Side-chain changes in a minibinder against neogenin

The target is a fibronectin type-III domain of mouse neogenin: APRDVVASLVSTRFIKLTWRTPASDPHGDNLTYSVFYTKEGVARERVENTSQPGEMQVTIQNLMPATVYIFKVMAQNKHGSGESSAPLRVETQPE

The starting binder has 65 residues: SLEREAYRAVRRLIQMAIAFVQHGRGSPRDIQRMAHRIMRRFPGNEDARATARTVLRLVARHLAQ

Modelled complex:
């Protein structure tokens, strides 16, 4: 699972997440990532993918203010996907 | 589609704002111009307009420090 998943910037309507490669692949040059997120208490899960191999950051936009979101990050390559990170709970800023 | 264009434009704007606020890179004037352009170009897109205003407030707060 990707390590050290953090919200490096939290705004009203967007959040930047950063992380590190899984311990099983310390270099991670061939990895892409999927970021799964949902509003706390809501079942609909959304996904945002990294665009280039080796990217370990993403910005999630179109979020609601003052709202708690749950994020998980999963590494993948051409052969399959690894385990998701532990859930990260982040609240967006109020307006 | 117009929706995808707005999403990508807003993503670019956010990237510019983050580079400025967190790393001191880029020009706040360029960020402000792009935010206003997005609001003009996508007037029916509530998410794009709201995010552009959020970016303007973020940049303004940073400059006031």

The site on the target comprises strand residues Ser8, Leu9, Lys16, Glu48 and Thr59, and loop residues Ser11, Thr12, Arg13, Phe14, Gln61 and Asn62. Binder helices 1 and 3 face it. All structures and outcomes here are computed, with nothing measured experimentally. Each round changes the baseline, the best binder so far.

What follows from Tyr7His with Ile18Asp? In helix 1, the tyrosine hydrogen-bonds to target Glu48 and meets target Gln61 through packing and a backbone hydrogen bond, while the isoleucine rests against target Lys16. Predicted affinity falls sharply, and no reliable bound arrangement emerges. Either change could be responsible.

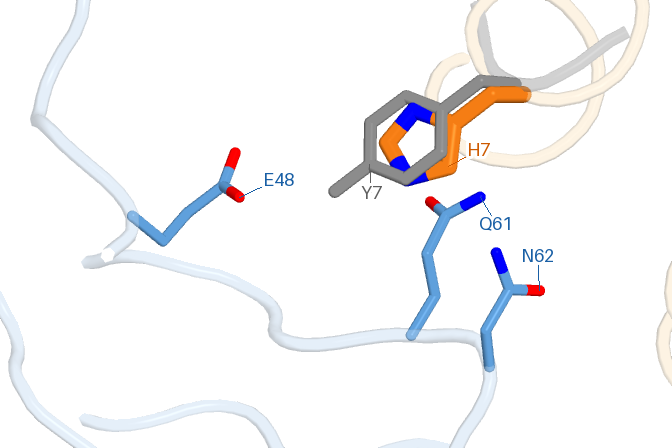
Tyr7His is shown with the old side chain gray, the new one orange, and target Glu48, Gln61 and Asn62 blue. The close-ups each come from a single predicted structure, whose polar contacts are dashed; only those that persist from model to model count as bonds in the text.

How does Tyr7Glu fare, replacing the partner of target Glu48 and Gln61 with an acid? It comes out far behind in the prediction, without a convincing complex. Losing the ring and placing like charges together may both contribute.

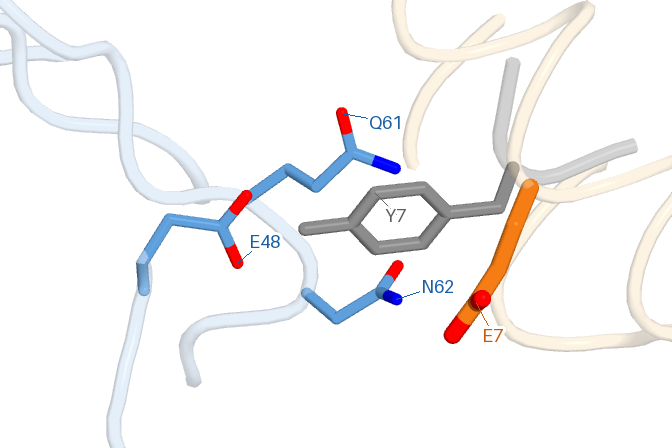
Tyr7Glu appears with target Glu48, Gln61 and Asn62.

What about Tyr7Arg, which offers those same target residues a positive charge? The predicted effect is strongly negative, and the binder's placement is uncertain. Since neither charge substitutes for tyrosine, its shape and hydroxyl probably matter more than charge alone.

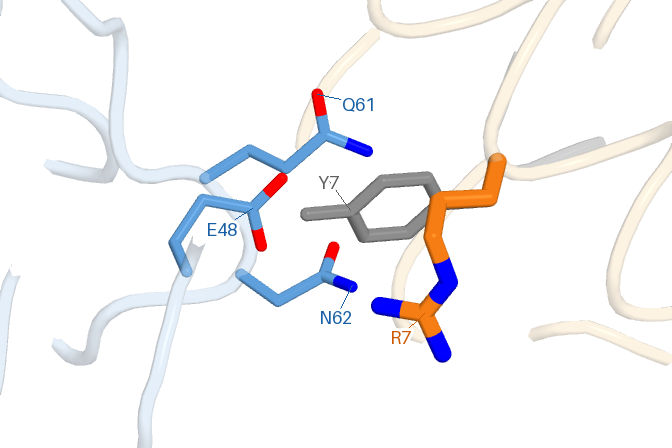
Tyr7Arg is drawn beside target Glu48, Gln61 and Asn62.

What happens when Tyr7Asp puts a shorter acid at this contact? Predicted affinity falls. Aspartate keeps the backbone bond to target Gln61 and hydrogen-bonds to target Asn62, but loses the bond to target Glu48. Contacts shift elsewhere too: binder Leu58 gains target Phe14, for example, while binder Ile14 leaves target Thr59. The gains apparently cannot cover the losses.

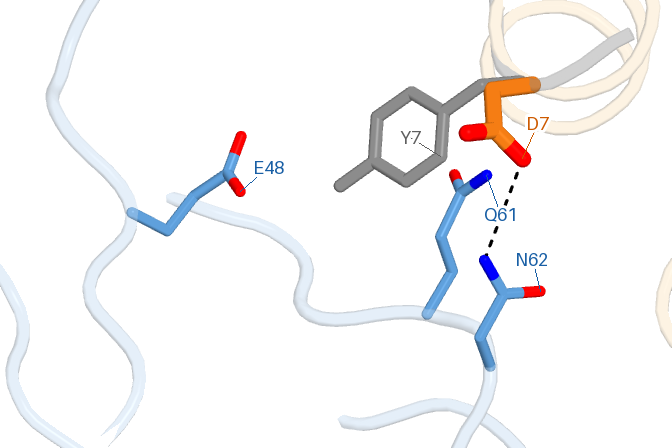
Tyr7Asp is shown near target Glu48, Gln61 and Asn62.

What do Leu2Ser and His23Thr do together in helix 1, where the leucine has no persistent target contact and the histidine only grazes target Lys16? The pair comes out ahead in the prediction and enters the baseline. Neither new residue steadily touches the target, but binder Ile18 gains packing against target Leu9 and Phe14, and binder Gln22 gains a hydrogen bond to target Lys16. The benefit may be indirect, and cannot be assigned to either change.

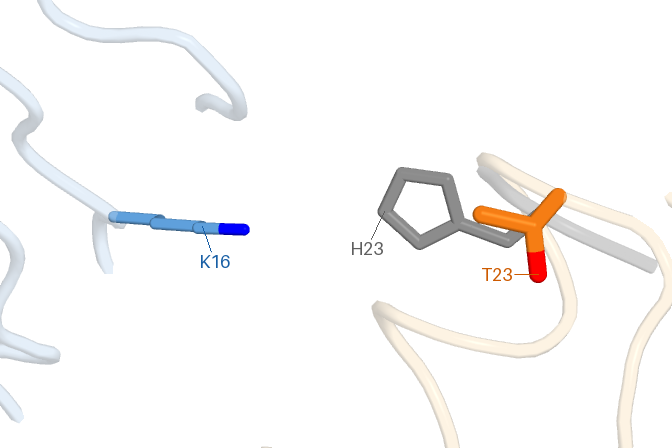
His23Thr appears with target Lys16.

How does Tyr7Asp fare alongside Pro43Ala? The tyrosine engages target Glu48 and Gln61, while the proline sits in a loop without lasting target contact. The combination is predicted to be very damaging. Aspartate again trades target Glu48 for Asn62, and the alanine finds no steady partner. The drop exceeds that for Tyr7Asp alone, but the baseline also differs, so Pro43Ala's share is unclear.

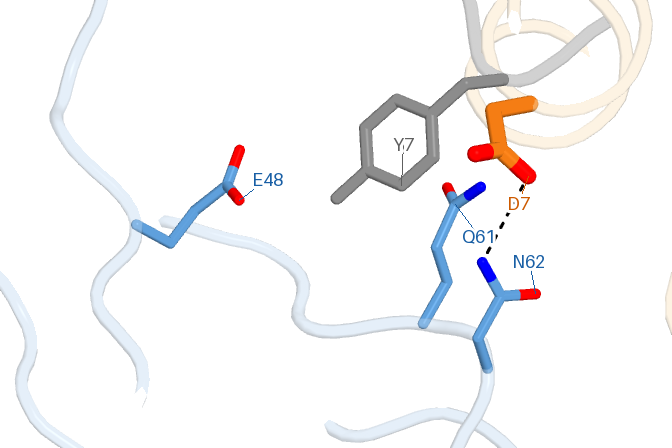
Tyr7Asp is pictured with target Glu48, Gln61 and Asn62.

What comes of Ala50Leu, which enlarges a helix 3 residue lying against target Arg13? Predicted affinity rises, and the change is kept. Leucine touches the same arginine, plausibly covering more of the nonpolar stretch of its side chain.

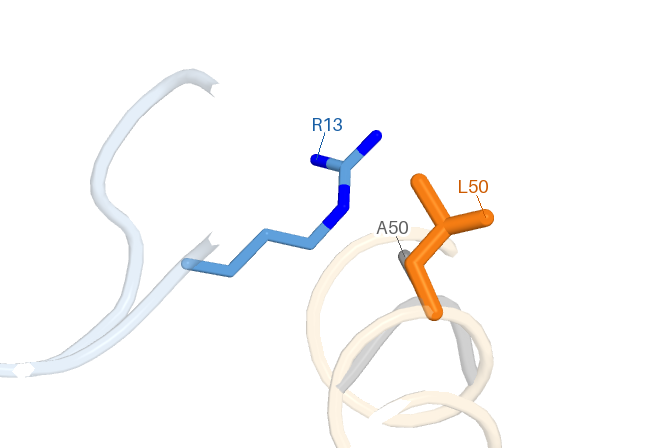
Ala50Leu is drawn with target Arg13.

What is the effect of Ile14Ser with Arg61Tyr? The helix 1 isoleucine nestles against target Phe14, Thr59 and Gln61, while the helix 3 arginine just brushes target Gln93. The pair comes out far behind in the prediction, with no dependable binding geometry. Lost nonpolar bulk at binder position 14 is a plausible cause, though this round does not isolate it.

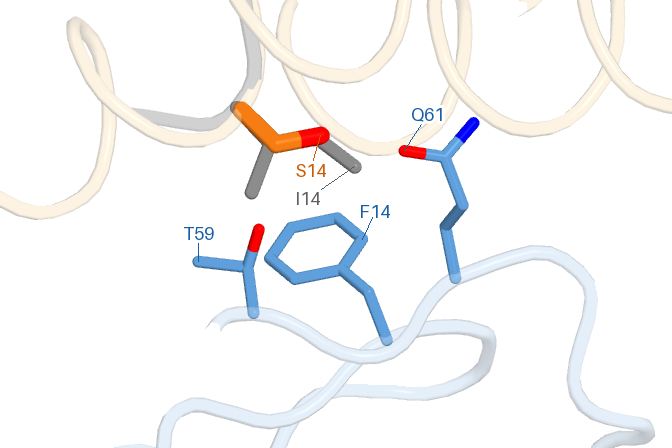
Ile14Ser is overlaid on the earlier design's pose, with target Phe14, Thr59 and Gln61.

How does Thr54Glu fare in helix 3, where threonine hydrogen-bonds to target Thr12 and leans on target Phe14? It is predicted to be advantageous and joins the baseline. Glutamate keeps both interactions, adds a hydrogen bond to target Ser11 and packs against target Thr12. Its longer reach probably lets the carboxylate accept hydrogen bonds from more of this loop.

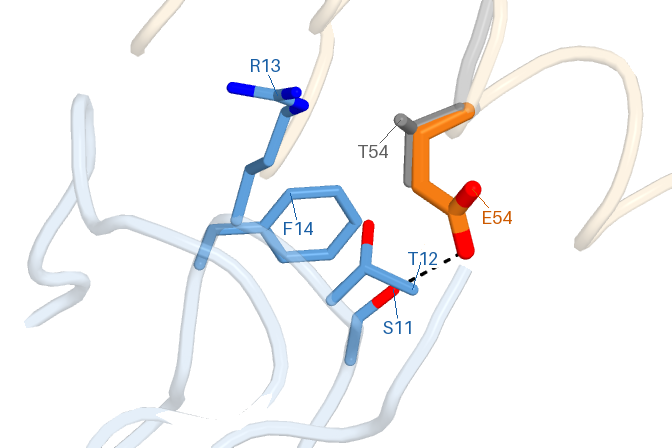
Thr54Glu appears with target Ser11, Thr12, Arg13 and Phe14.

What does Leu50Met do at the contact with target Arg13? It is predicted to be tolerated, with essentially no difference, and the baseline keeps leucine. Methionine lies against the same residue, suggesting that either nonpolar chain supplies enough surface.

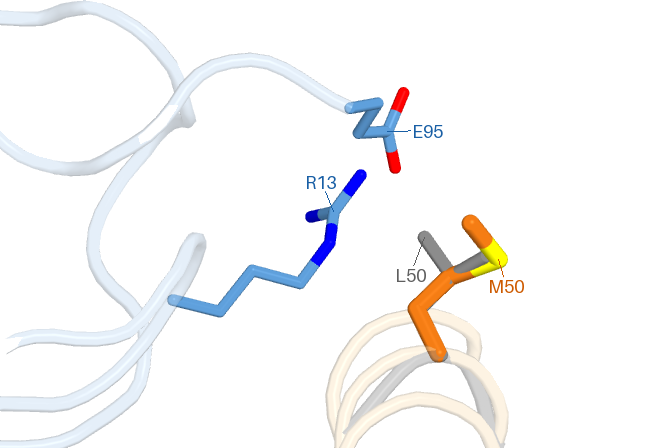
Leu50Met is shown with target Arg13 and Glu95.

What follows from Thr51Trp with Glu54His? Both original helix 3 residues touch target Phe14, and the glutamate also bonds to target Ser11 and Thr12. Predicted affinity falls steeply, and the binder cannot be placed reliably. Crowding by tryptophan, loss of the carboxylate, or both could explain this.

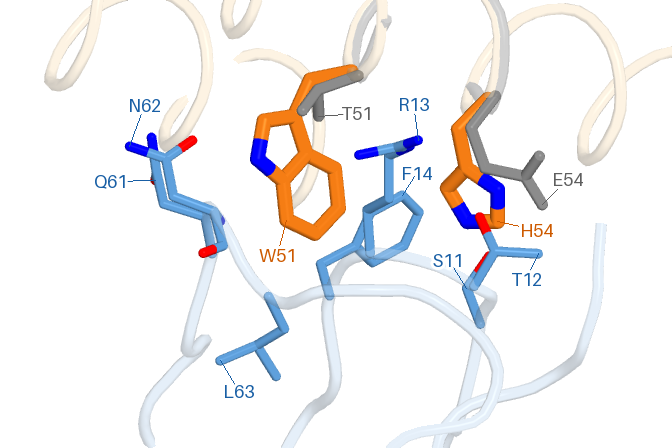
Thr51Trp and Glu54His are overlaid on the earlier design's pose, near target Ser11 through Phe14 and Gln61 through Leu63.

How does Ile18Trp fare where isoleucine fits against target Leu9, Phe14 and Lys16? The predicted effect is strongly negative. Of those partners, tryptophan loses Phe14. Binder Gln22 also loses its hydrogen bonds to target Ser8 and Lys16, and binder Leu58 leaves target Phe14. The large ring seems to displace other parts of the interface.

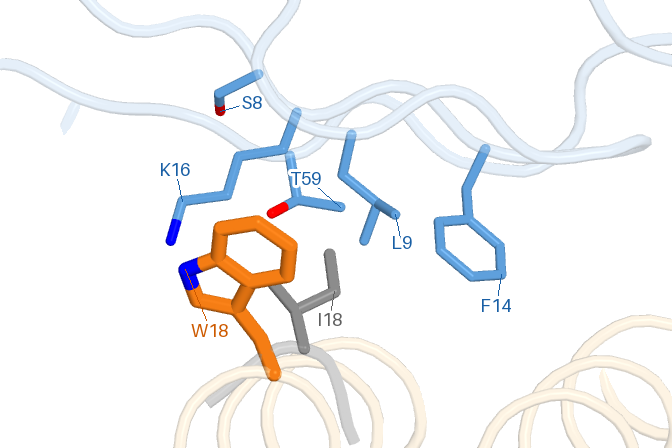
Ile18Trp is drawn among target Ser8, Leu9, Phe14, Lys16 and Thr59.

What happens with Tyr7His and Glu54Ile, replacing one residue bonded to target Glu48 and Gln61 and another bonded to target Ser11 and Thr12? The design comes out far behind in the prediction. Histidine engages target Gln61 but not Glu48, while isoleucine rests on target Arg13 and Phe14 without hydrogen bonding. Polar contacts lost at either position may account for the drop.

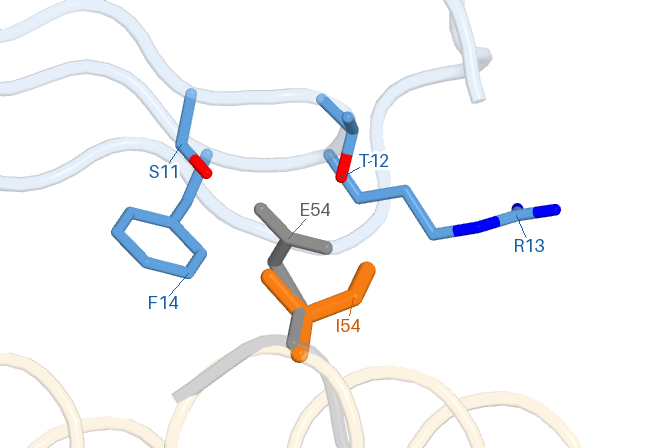
Glu54Ile appears beside target Ser11, Thr12, Arg13 and Phe14.

What about Tyr7Lys with Thr51Tyr, altering the partner of target Glu48 and Gln61 and a neighbor of target Phe14? Together they are predicted to be severely damaging, and no trustworthy complex results. Earlier rounds make losing binder Tyr7 a suspect, but added bulk at binder position 51 may contribute.

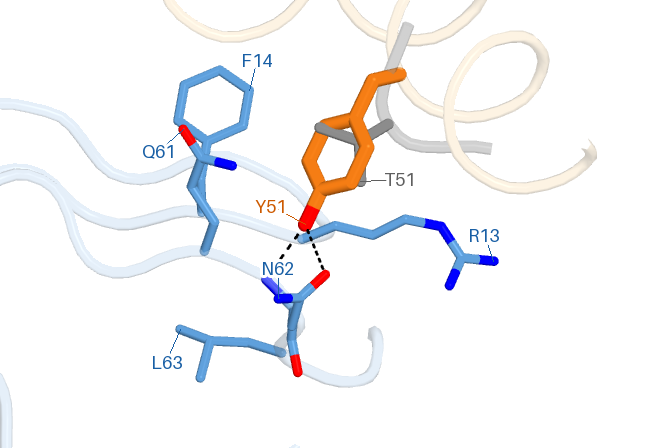
Thr51Tyr is shown with target Arg13, Phe14, Gln61, Asn62 and Leu63.

What does Ile14Met do, exchanging one nonpolar chain for another against target Phe14, Thr59 and Gln61? Predicted affinity falls a long way. Methionine touches the same residues, so the contacts do not explain the result. Isoleucine's branched, less flexible shape may matter.

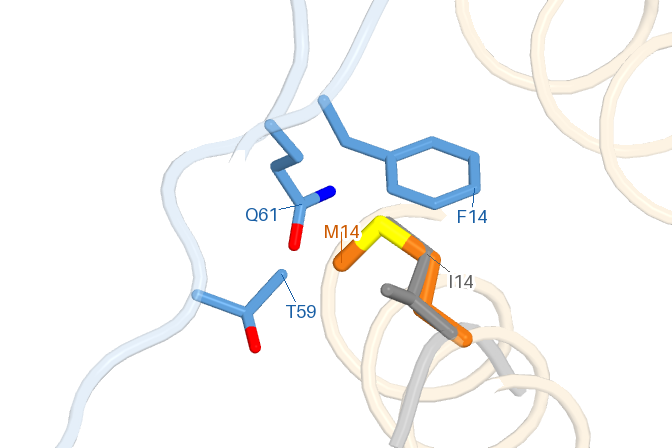
Ile14Met is pictured with target Phe14, Thr59 and Gln61.

How does Tyr7Thr fare, offering target Glu48 and Gln61 a hydroxyl on a smaller side chain? The predicted effect is negative. Only the backbone hydrogen bond to target Gln61 remains. Threonine is probably too short to reproduce tyrosine's reach and packing.

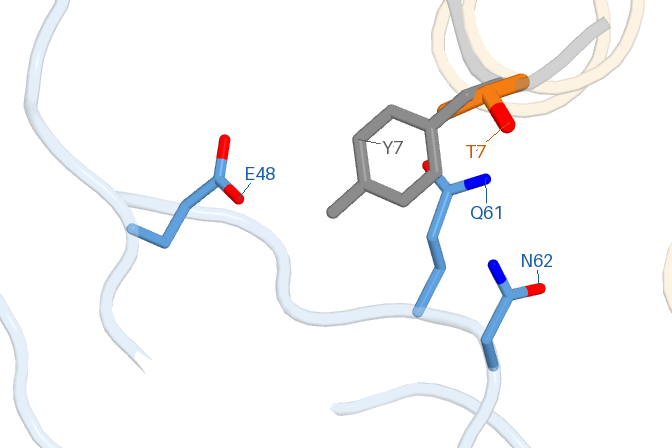
Tyr7Thr appears with target Glu48, Gln61 and Asn62.

What comes of Glu54Arg, reversing the charge that meets target Ser11, Thr12 and Phe14? It is predicted to be highly damaging, leaving the bound arrangement unresolved. Arginine's side chain cannot accept hydrogen bonds as glutamate's does, and nearby target Arg13 may repel it.

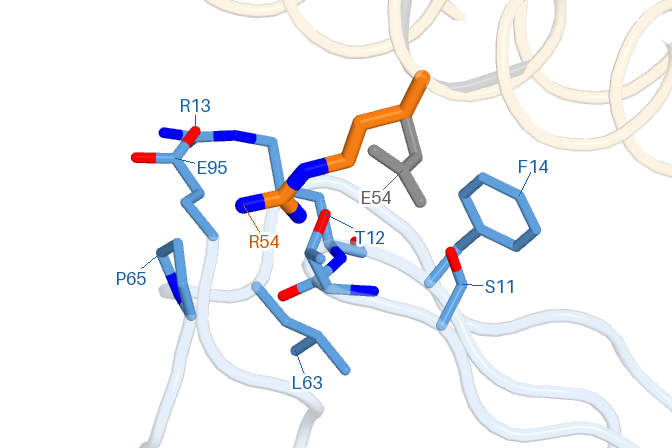
Glu54Arg is overlaid on the earlier design's pose, near target Ser11, Thr12, Arg13 and Phe14.

The best design carries Leu2Ser, His23Thr, Ala50Leu and Thr54Glu, and comes out far ahead of the start in the prediction, with a confidently modelled interface: SSEREAYRAVRRLIQMAIAFVQTGRGSPRDIQRMAHRIMRRFPGNEDARLTAREVLRLVARHLAQ

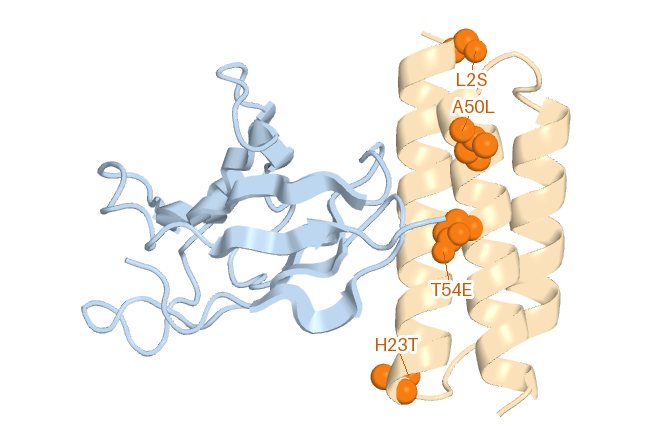
The final complex shows the target in pale blue and the binder in pale orange, with side chains that differ from the start as orange spheres.

The predictions favor a binder that packs closely around target Phe14 and makes polar contacts on either side. On helix 1, they favor Tyr7, reaching target Glu48 and Gln61, and the branched nonpolar Ile14 and Ile18. In the final model, binder Arg11 also forms a salt bridge with target Glu48, and binder Gln22 hydrogen-bonds to target Lys16 and the Ser8 backbone, though neither binder position is varied.

On helix 3, the predictions favor leucine or methionine at position 50 against target Arg13, and glutamate at position 54 to bond with target Ser11 and Thr12. Binder Thr51, Val55 and Leu58 complete the packing around target Phe14, while binder Asp47 touches target Asn62. The predictions argue against replacing binder Tyr7, and against methionine at binder position 14, tryptophan at 18 or arginine at 54. Aromatic residues at binder position 51 also look risky, although that evidence comes only from paired changes.